# Editing a nanobody against a glutathione S-transferase

The target was a glutathione S-transferase from Clytia hemisphaerica, possibly one domain of it: MAPKYVHHYLDASARGDPIRIVFYAAGVEFEEKLYTFACMPKIKADEKTFPLGQVPALQIDGESYVQSHAILRYLGNEFNLYGMCNKQKLVIDEILYTLLDLEDQSFPTFFFTPKCQKDEKLKKLHDYAVRAYKMFEGILQKNNKGKEYFVGNKLSIADLHLVISLETLKLRLH

The starting binder was a nanobody (VHH): QVQLVESGGGLVQAGGSLRLSCAASGSSFFILGRGWYRQAPGKQRELVAAIILDRFLNYADSVKGRFTLSRDNAKNTVYLQMNSLKPEDTAVYYCNVFSGRSYWGQGTQVTVSS

A model of the two together, with the target as the first chain:
């Protein structure tokens, strides 16, 4: 019996949401619930669905789980998108948590930063992004001469998250 | 709005081949994935093949080695080449485009007789 998945997330993050891409890549259906920033009081009030008063949250057969990268690693294991050995999982996690650092800096810079501070924060974001993507390129080149996948010889959550995060960052810099 | 036009379905004997096409038109939004699902009567719709982020191919285990997904980005079209067809492949085949949500074609019937 397949689990029932309900993914709760912010509409501002929808196009770049890595959890959605993982479901699509696995061919696994899920119900999506989108929220605007105006919904935050309702989110904070519903402690059963949102234990931290935040999105994203994933319900699995009615039980809520939080922390986007914990959710990604869980789905990666469930859908065989999380490498084939412990060393590969280490490299996948390295990519995931570097992308988390980028998102933690990117989202506030684009949505919550006053105009007078925005140039400085964008420069810091750009400098870190350049360093992070240089590291990612090195990982790819080391793996099978940079052919298809960042880690191992099959698709993983690292590939999916990295590509969609790059596209999202490009969109936000406009 | 995304409009999906499917073609290529039909009746074929076991062991035969069909090629499905799906042309997408309309929207200028970012397409994250595209491919094919199928649904047999009384069963859940299942993934057959998808290309994700215009670079990662994924196939259901039941069709690996027999079905090939390809695309023509200039025509905004995806193709599903189905070889060595079995009666178990009988289903309605739906074109899918994923861009934050799934968009579905109307479906094309594929029937494989013994």
């Amino acid at each position: 019996m397949a689990p029932k998945y309900v993914h709760h997330y912010l509409d501002a993050s929808a196009r770049g949401d890595p959890i959605r891409i993982v479901f699509y890549a696995a061919g696994v259906e899920f119900e999506e619930k989108l929220y605007t920033f105006a919904c935050m009081p309702k989110i904070k009030a519903d402690e059963k669905t949102f234990p931290l008063g935040q999105v994203p949250a994933l319900q699995i057969d009615g039980e809520s789980y939080v922390q986007s990268h914990a959710i990604l690693r869980y789905l990666g294991n469930e859908f065989n998108l999380y490498g084939m050995c412990n060393k590969q999982k280490l490299v996948i996690d390295e990519i995931l948590y570097t992308l988390l650092d980028l998102e933690d800096q990117s989202f506030p810079t684009f949505f919550f930063t006053p105009k007078c501070q925005k140039d400085e924060k964008l420069k810091k974001l750009h400098d870190y992004a350049v360093r992070a993507y240089k590291m990612f390129e090195g990982i790819l080149q080391k793996n099978n001469k940079g052919k298809e996948y960042f880690v191992g010889n099959k698709l993983s959550i690292a590939d999916l998250h990295l590509v969609i995060s790059l596209e999202t960052l490009k969109l936000r810099l406009h | 709005q995304v409009q999906l036009v499917e073609s290529g379905g039909g009746l074929v004997q076991a062991g035969g081949s069909l090629r499905l096409s799906c042309a997408a038109s309309g929207s200028s939004f970012f397409i994250l994935g595209r491919g094919w699902y199928r649904q047999a009567p009384g069963k859940q719709r299942e993934l057959v093949a998808a290309i994700i982020l215009d670079r990662f191919l994924n196939y259901a285990d039941s069709v690996k080695g027999r079905f090939t997904l390809s695309r023509d980005n200039a025509k905004n079209t995806v193709y599903l080449q189905m070889n060595s067809l079995k009666p178990e492949d009988t289903a309605v085949y739906y074109c899918n485009v994923f861009s934050g949500r799934s968009y579905w074609g109307q479906g094309t019937q594929v029937t494989v007789s013994s």

The site spanned the target's helical stretches Arg20 to Ala26 and Asp159 to Glu167, plus neighbouring loops. Residues are numbered sequentially along each chain, not by an antibody scheme. All structures and binding effects here are computational judgements drawn from modelled interfaces, not measurements.

## The CDR loops across the two helices

The first variant, Leu53Tyr/Arg101Tyr, was predicted to bind about as tightly as the start. In CDR2, Tyr53 kept leucine's packing against target Leu160 and Val163, reached Ile164 and hydrogen-bonded to the Leu160 backbone. CDR3 position 101 only grazed the target either way. The added contacts brought no evident benefit.

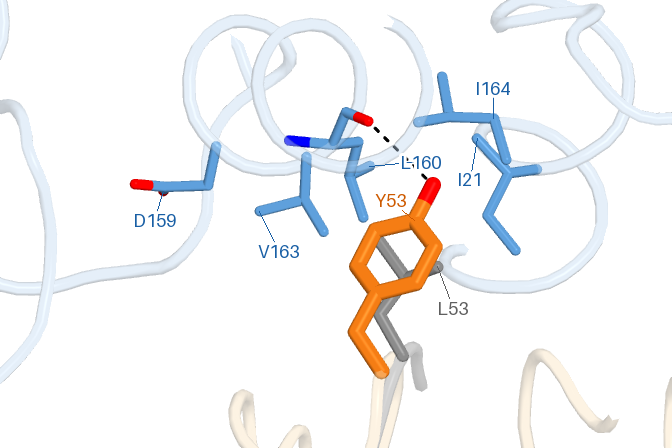
Leu53Tyr near target Leu160, Val163 and Ile164, with the old side chain gray, the new one orange and target residues blue. In every panel, a dashed line is a polar contact in that particular model; the discussion ignores those that don't recur across predictions.

Arg34Phe/Ile52Gln was predicted to bind more weakly than the start, and could not be placed reliably. In CDR1, Arg34 had hydrogen-bonded through its backbone to target Tyr24, while CDR2's Ile52 had packed against Tyr24 and Ala25. Polar glutamine may suit that nonpolar surface poorly.

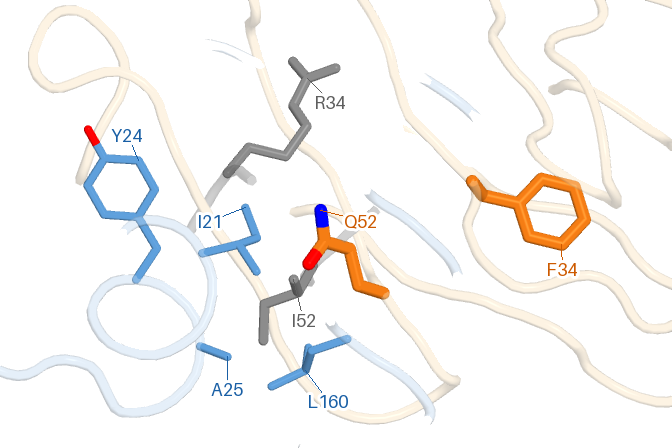
Ile52Gln and Arg34Phe with target Ile21, Tyr24, Ala25 and Leu160.

Leu53His/Phe98Ile also gave weaker predicted binding and an uncertain pose. Leu53 had rested on target Leu160 and Val163, and CDR3's Phe98 on Arg20, Ile21 and Tyr24. Both edits altered hydrophobic contacts, so either could have been responsible.

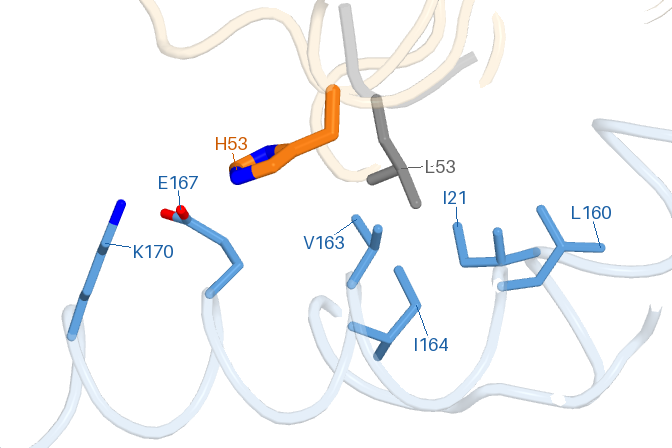
Leu53His near target Leu160, Val163 and Ile164.

With Phe29Gly/Arg34Met, predicted binding was essentially unchanged. Binder position 29 had no lasting contact before or after, and Met34 kept the hydrogen bond to target Tyr24. That bond uses the binder's backbone, which may explain why methionine could stand in.

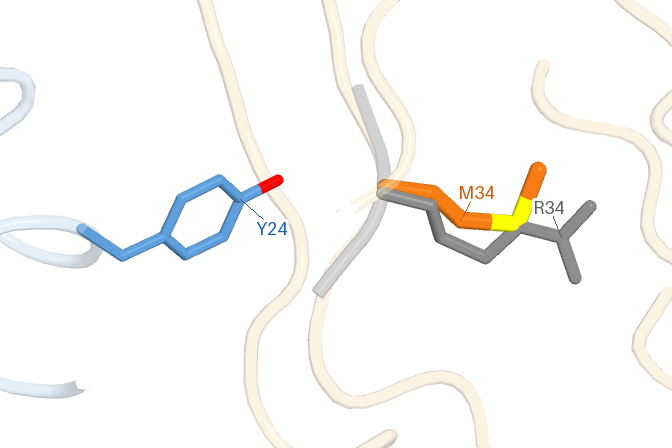
Arg34Met beside target Tyr24.

Phe98His, made alone, was predicted to bind more weakly, with no dependable pose. Histidine is smaller and more polar than the ring that had covered target Arg20, Ile21 and Tyr24, suggesting that this patch needs a large nonpolar face.

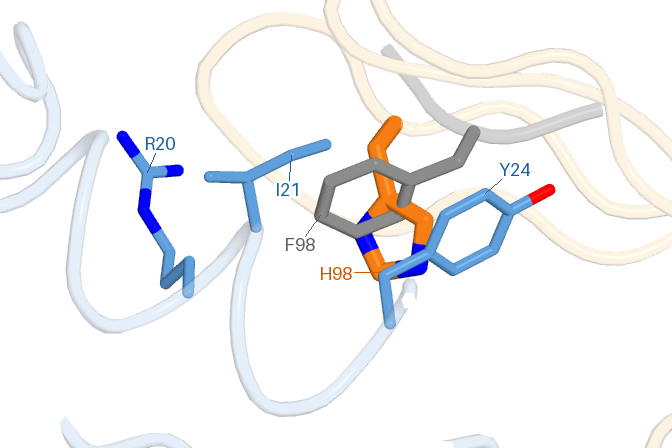
Phe98His with target Arg20, Ile21 and Tyr24.

## Around target Tyr24 and Glu29

Leu53Asn/Ser102Arg was predicted to bind more tightly and became the best design so far. In CDR3, Ser102 had made no persistent contact, whereas Arg102 lay against target Tyr24 and formed a salt bridge with Glu29. Asn53 kept Val163 but lost Leu160, and the binder's framework Tyr37 gained a hydrogen bond to the Tyr24 backbone. Arginine's reach and charge offer a plausible explanation, though neither edit was tried alone.

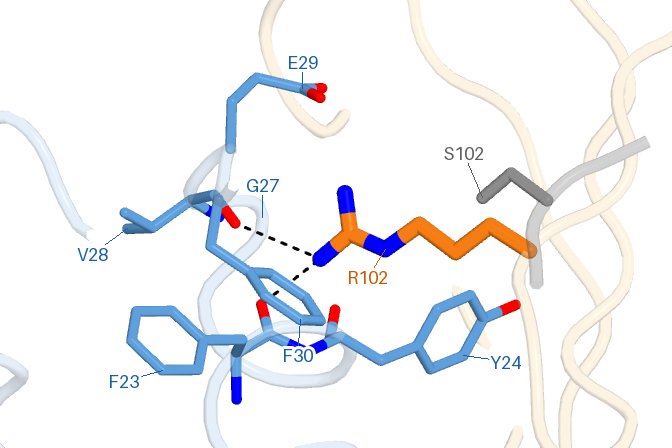
Ser102Arg with target Phe23, Tyr24 and Glu29.

Against that design, Phe56Met/Arg102Trp weakened predicted binding and left the pose unresolved. CDR2's Phe56 had packed against target Tyr149, Leu155, Asp159 and Val163. Flexible methionine may fill that space less well, and tryptophan cannot replace the salt bridge to Glu29.

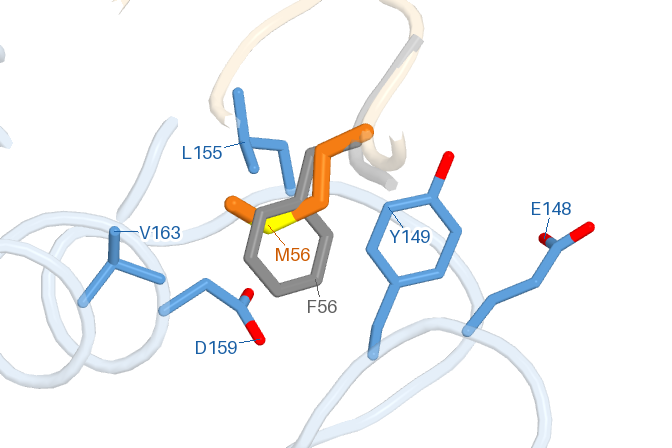
Phe56Met among target Tyr149, Leu155, Asp159 and Val163.

Gly35Pro/Arg102Pro was predicted to bind far more weakly, and no trustworthy complex emerged. The binder's Gly35 had only brushed target Tyr24, while Arg102 had engaged Tyr24 and Glu29. Besides removing that charge, prolines restrict the backbone and may have distorted the nanobody.

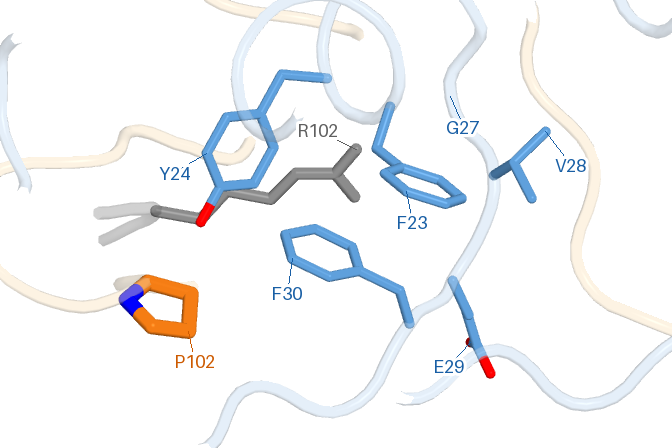
Arg102Pro near target Tyr24 and Glu29.

Predicted binding also fell steeply for Asn96Leu/Arg102Glu, again without a settled pose. CDR3's Asn96 had packed against target Tyr24 and hydrogen-bonded to it, a bond leucine's side chain cannot make. Glu102 would also bring a negative charge toward target Glu29.

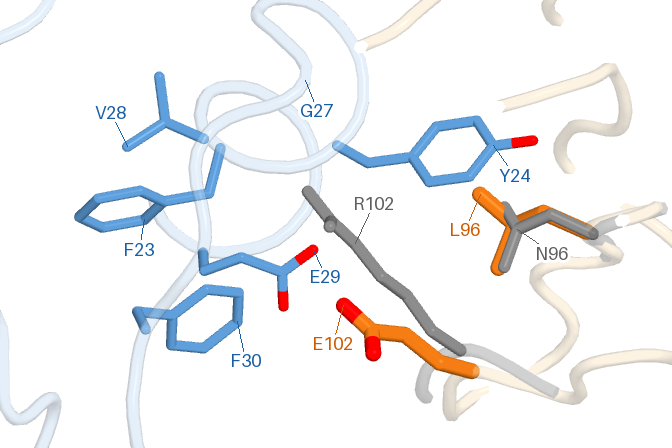
Arg102Glu and Asn96Leu laid onto the earlier design's pose, near target Tyr24 and Glu29.

## CDR1 near target Glu167 and Lys170

The single edit Phe30Asp was predicted to bind more tightly and was carried forward. In CDR1, the phenylalanine had packed against target Leu171. Aspartate instead formed a salt bridge with Lys170, despite lying against the like-charged Glu167, and binder Phe29 and Ser99 gained contacts with target Arg15. This charged edge of the site seemed to suit a charged residue.

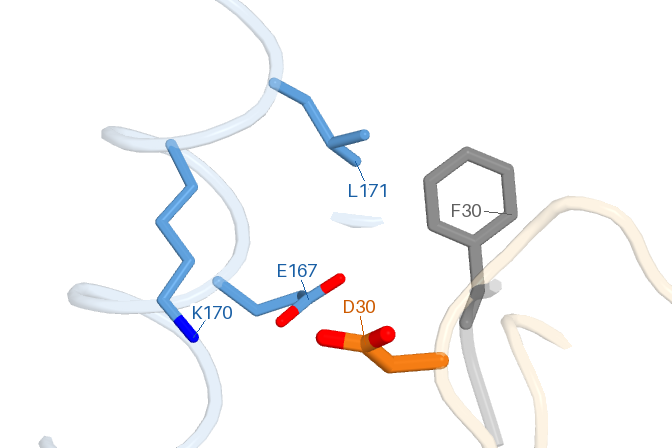
Phe30Asp with target Glu167, Lys170 and Leu171.

Asp30Arg/Asn58Arg tightened predicted binding further, becoming the best design so far. Arg30 gave up target Lys170 but replaced the like-charge encounter with a salt bridge to Glu167. In CDR2, Arg58 kept asparagine's hydrogen bond to the target's Ala25 backbone and added packing against Leu155. Either change could have helped.

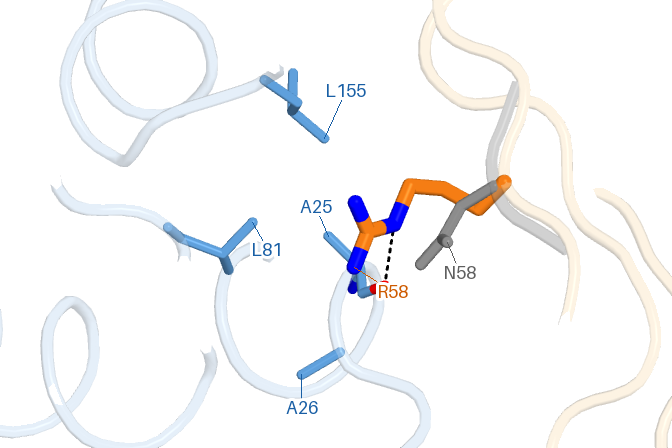
Asn58Arg with target Ala25, Ala26 and Leu155.

## CDR2 near target Leu155, and CDR3 near Arg20

Phe56Tyr/Gly100Ala was predicted to bind more weakly than the best design so far. Tyr56 retained packing against target Tyr149, Leu155 and Asp159 and added a hydrogen bond to the Glu148 backbone. CDR3's Ala100 kept its backbone bond to Arg20. Binder Arg102 left Tyr24 and gained a salt bridge to Glu32, but these contacts do not clearly explain the decline.

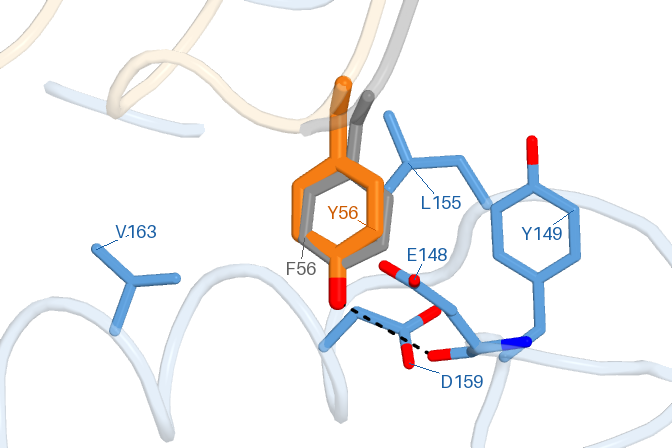
Phe56Tyr with target Glu148, Tyr149, Leu155 and Asp159.

For Asn53Leu/Phe98Leu, the prediction was again weaker binding. Leu53 extended its packing from target Val163 to Leu160 and Ile164, and Leu98 still touched Arg20, Ile21 and Tyr24. However, binder Ile52 lost Tyr24 and Leu160. Leucine may reach the same neighbours as Phe98 without fitting them as well.

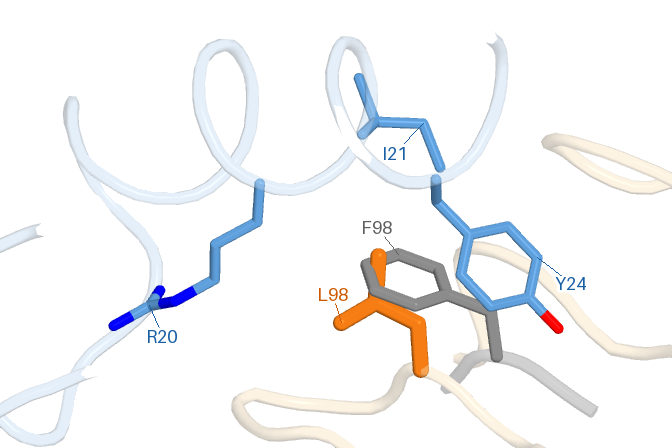
Phe98Leu with target Arg20, Ile21 and Tyr24.

Arg58Gln/Phe98Leu was likewise predicted to bind more weakly. Gln58 stayed against target Leu155 but lost the hydrogen bond to Ala25. Leu98 kept the ring's neighbours, while binder Ile52 again lost Tyr24. The shared Phe98Leu edit was a likely contributor, although it was not isolated.

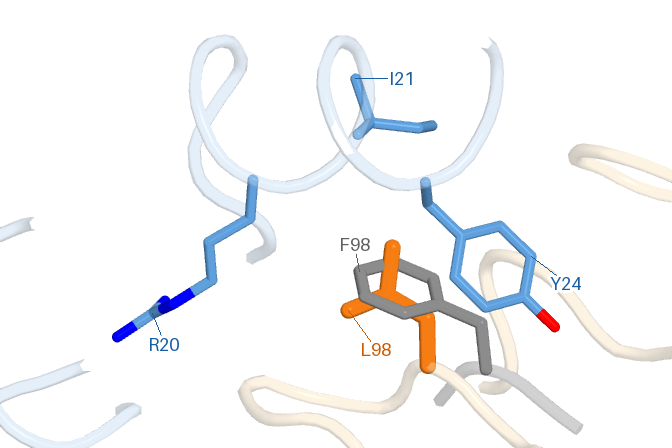
Phe98Leu beside target Arg20, Ile21 and Tyr24.

Arg58Tyr/Asn96Thr brought a large drop in predicted binding and no convincing placement. Arg58 had contacted target Ala25 and Leu155, and Asn96 had hydrogen-bonded to Tyr24. Tyrosine may be too bulky at 58, or threonine too short to preserve the bond at 96.

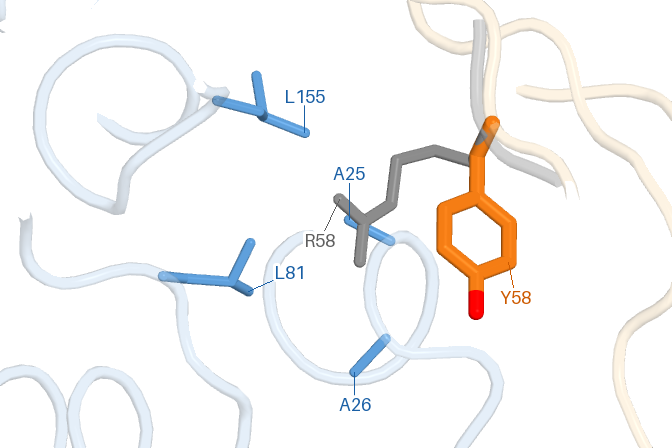
Arg58Tyr laid onto the earlier design's pose, near target Ala25 and Leu155.

Arg58Ile/Ser99Asn was predicted to bind more tightly and became the best design so far. Ile58 exchanged the hydrogen bond to target Ala25 for packing against it, while keeping Leu155. In CDR3, Ser99 no longer had a stable contact, and Asn99 only skimmed target Arg15. A compact hydrophobe between nonpolar neighbours seems the likelier cause, though the edits came together.

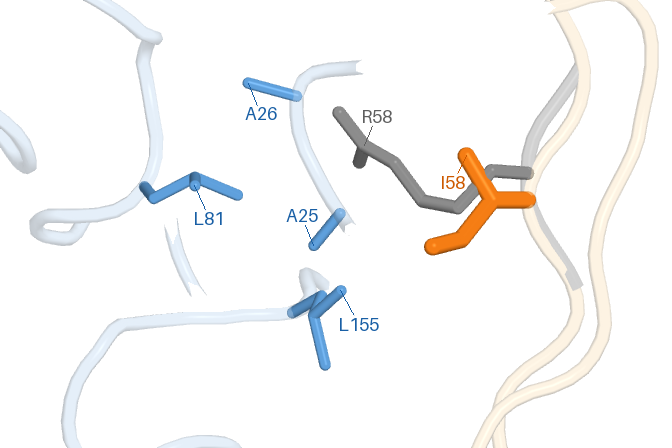
Arg58Ile with target Ala25, Ala26 and Leu155.

Ile58Arg/Phe98Leu was predicted to bind much more weakly than that design. Arg58 restored the hydrogen bond to target Ala25 and stayed on Leu155, and Leu98 kept Arg20, Ile21 and Tyr24. Elsewhere, binder Arg102 lost hydrogen bonds to the backbone of target Phe23 and Val28, and Leu32 lost Glu167. Giving up both the isoleucine and the ring may have compounded the cost.

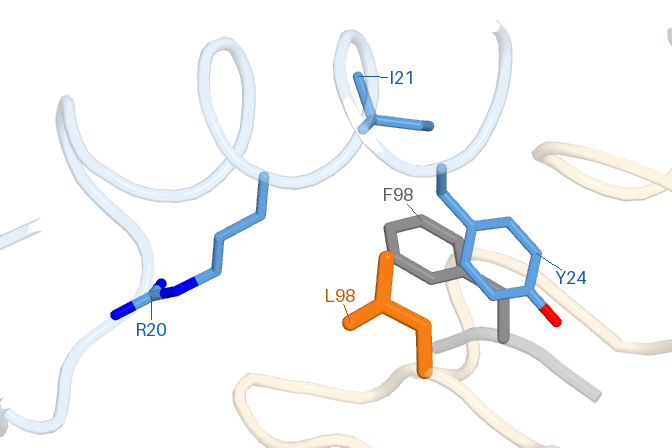
Phe98Leu next to target Arg20, Ile21 and Tyr24.

## The whole interface

The best design overall carried Phe30Arg/Leu53Asn/Asn58Ile/Ser99Asn/Ser102Arg. It was predicted to bind far more tightly than the start, with moderate confidence in the modelled interface.

Its sequence was: QVQLVESGGGLVQAGGSLRLSCAASGSSFRILGRGWYRQAPGKQRELVAAIINDRFLIYADSVKGRFTLSRDNAKNTVYLQMNSLKPEDTAVYYCNVFNGRRYWGQGTQVTVSS

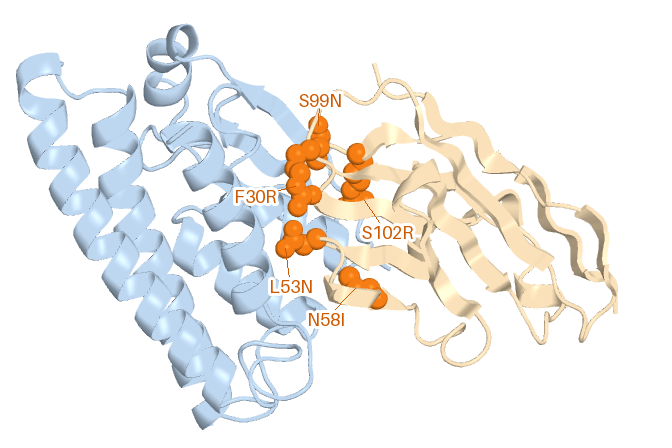
The final complex, with the target pale blue, the binder pale orange and side chains that differ from the start as orange spheres.

The predictions favor a binder built around target Tyr24, with nonpolar packing from binder Ile52 and Phe98, a side-chain hydrogen bond from Asn96 and a backbone bond from position 34. Toward target Leu155, they favor phenylalanine at binder position 56 and isoleucine at 58. At the edges, they favor long positive side chains: binder Arg30 facing target Glu167, and Arg102 facing Glu29 while bonding to the nearby backbone. Binder position 53 appeared to need no large hydrophobe.

The predictions argue against replacing the binder's Phe98, since every such variant fared worse, though only histidine was tried alone. On evidence from paired edits, they also discourage replacing Asn96, Arg102 or Phe56, making position 52 polar, or introducing proline at 35. Extra contacts alone did not reliably signal tighter predicted binding.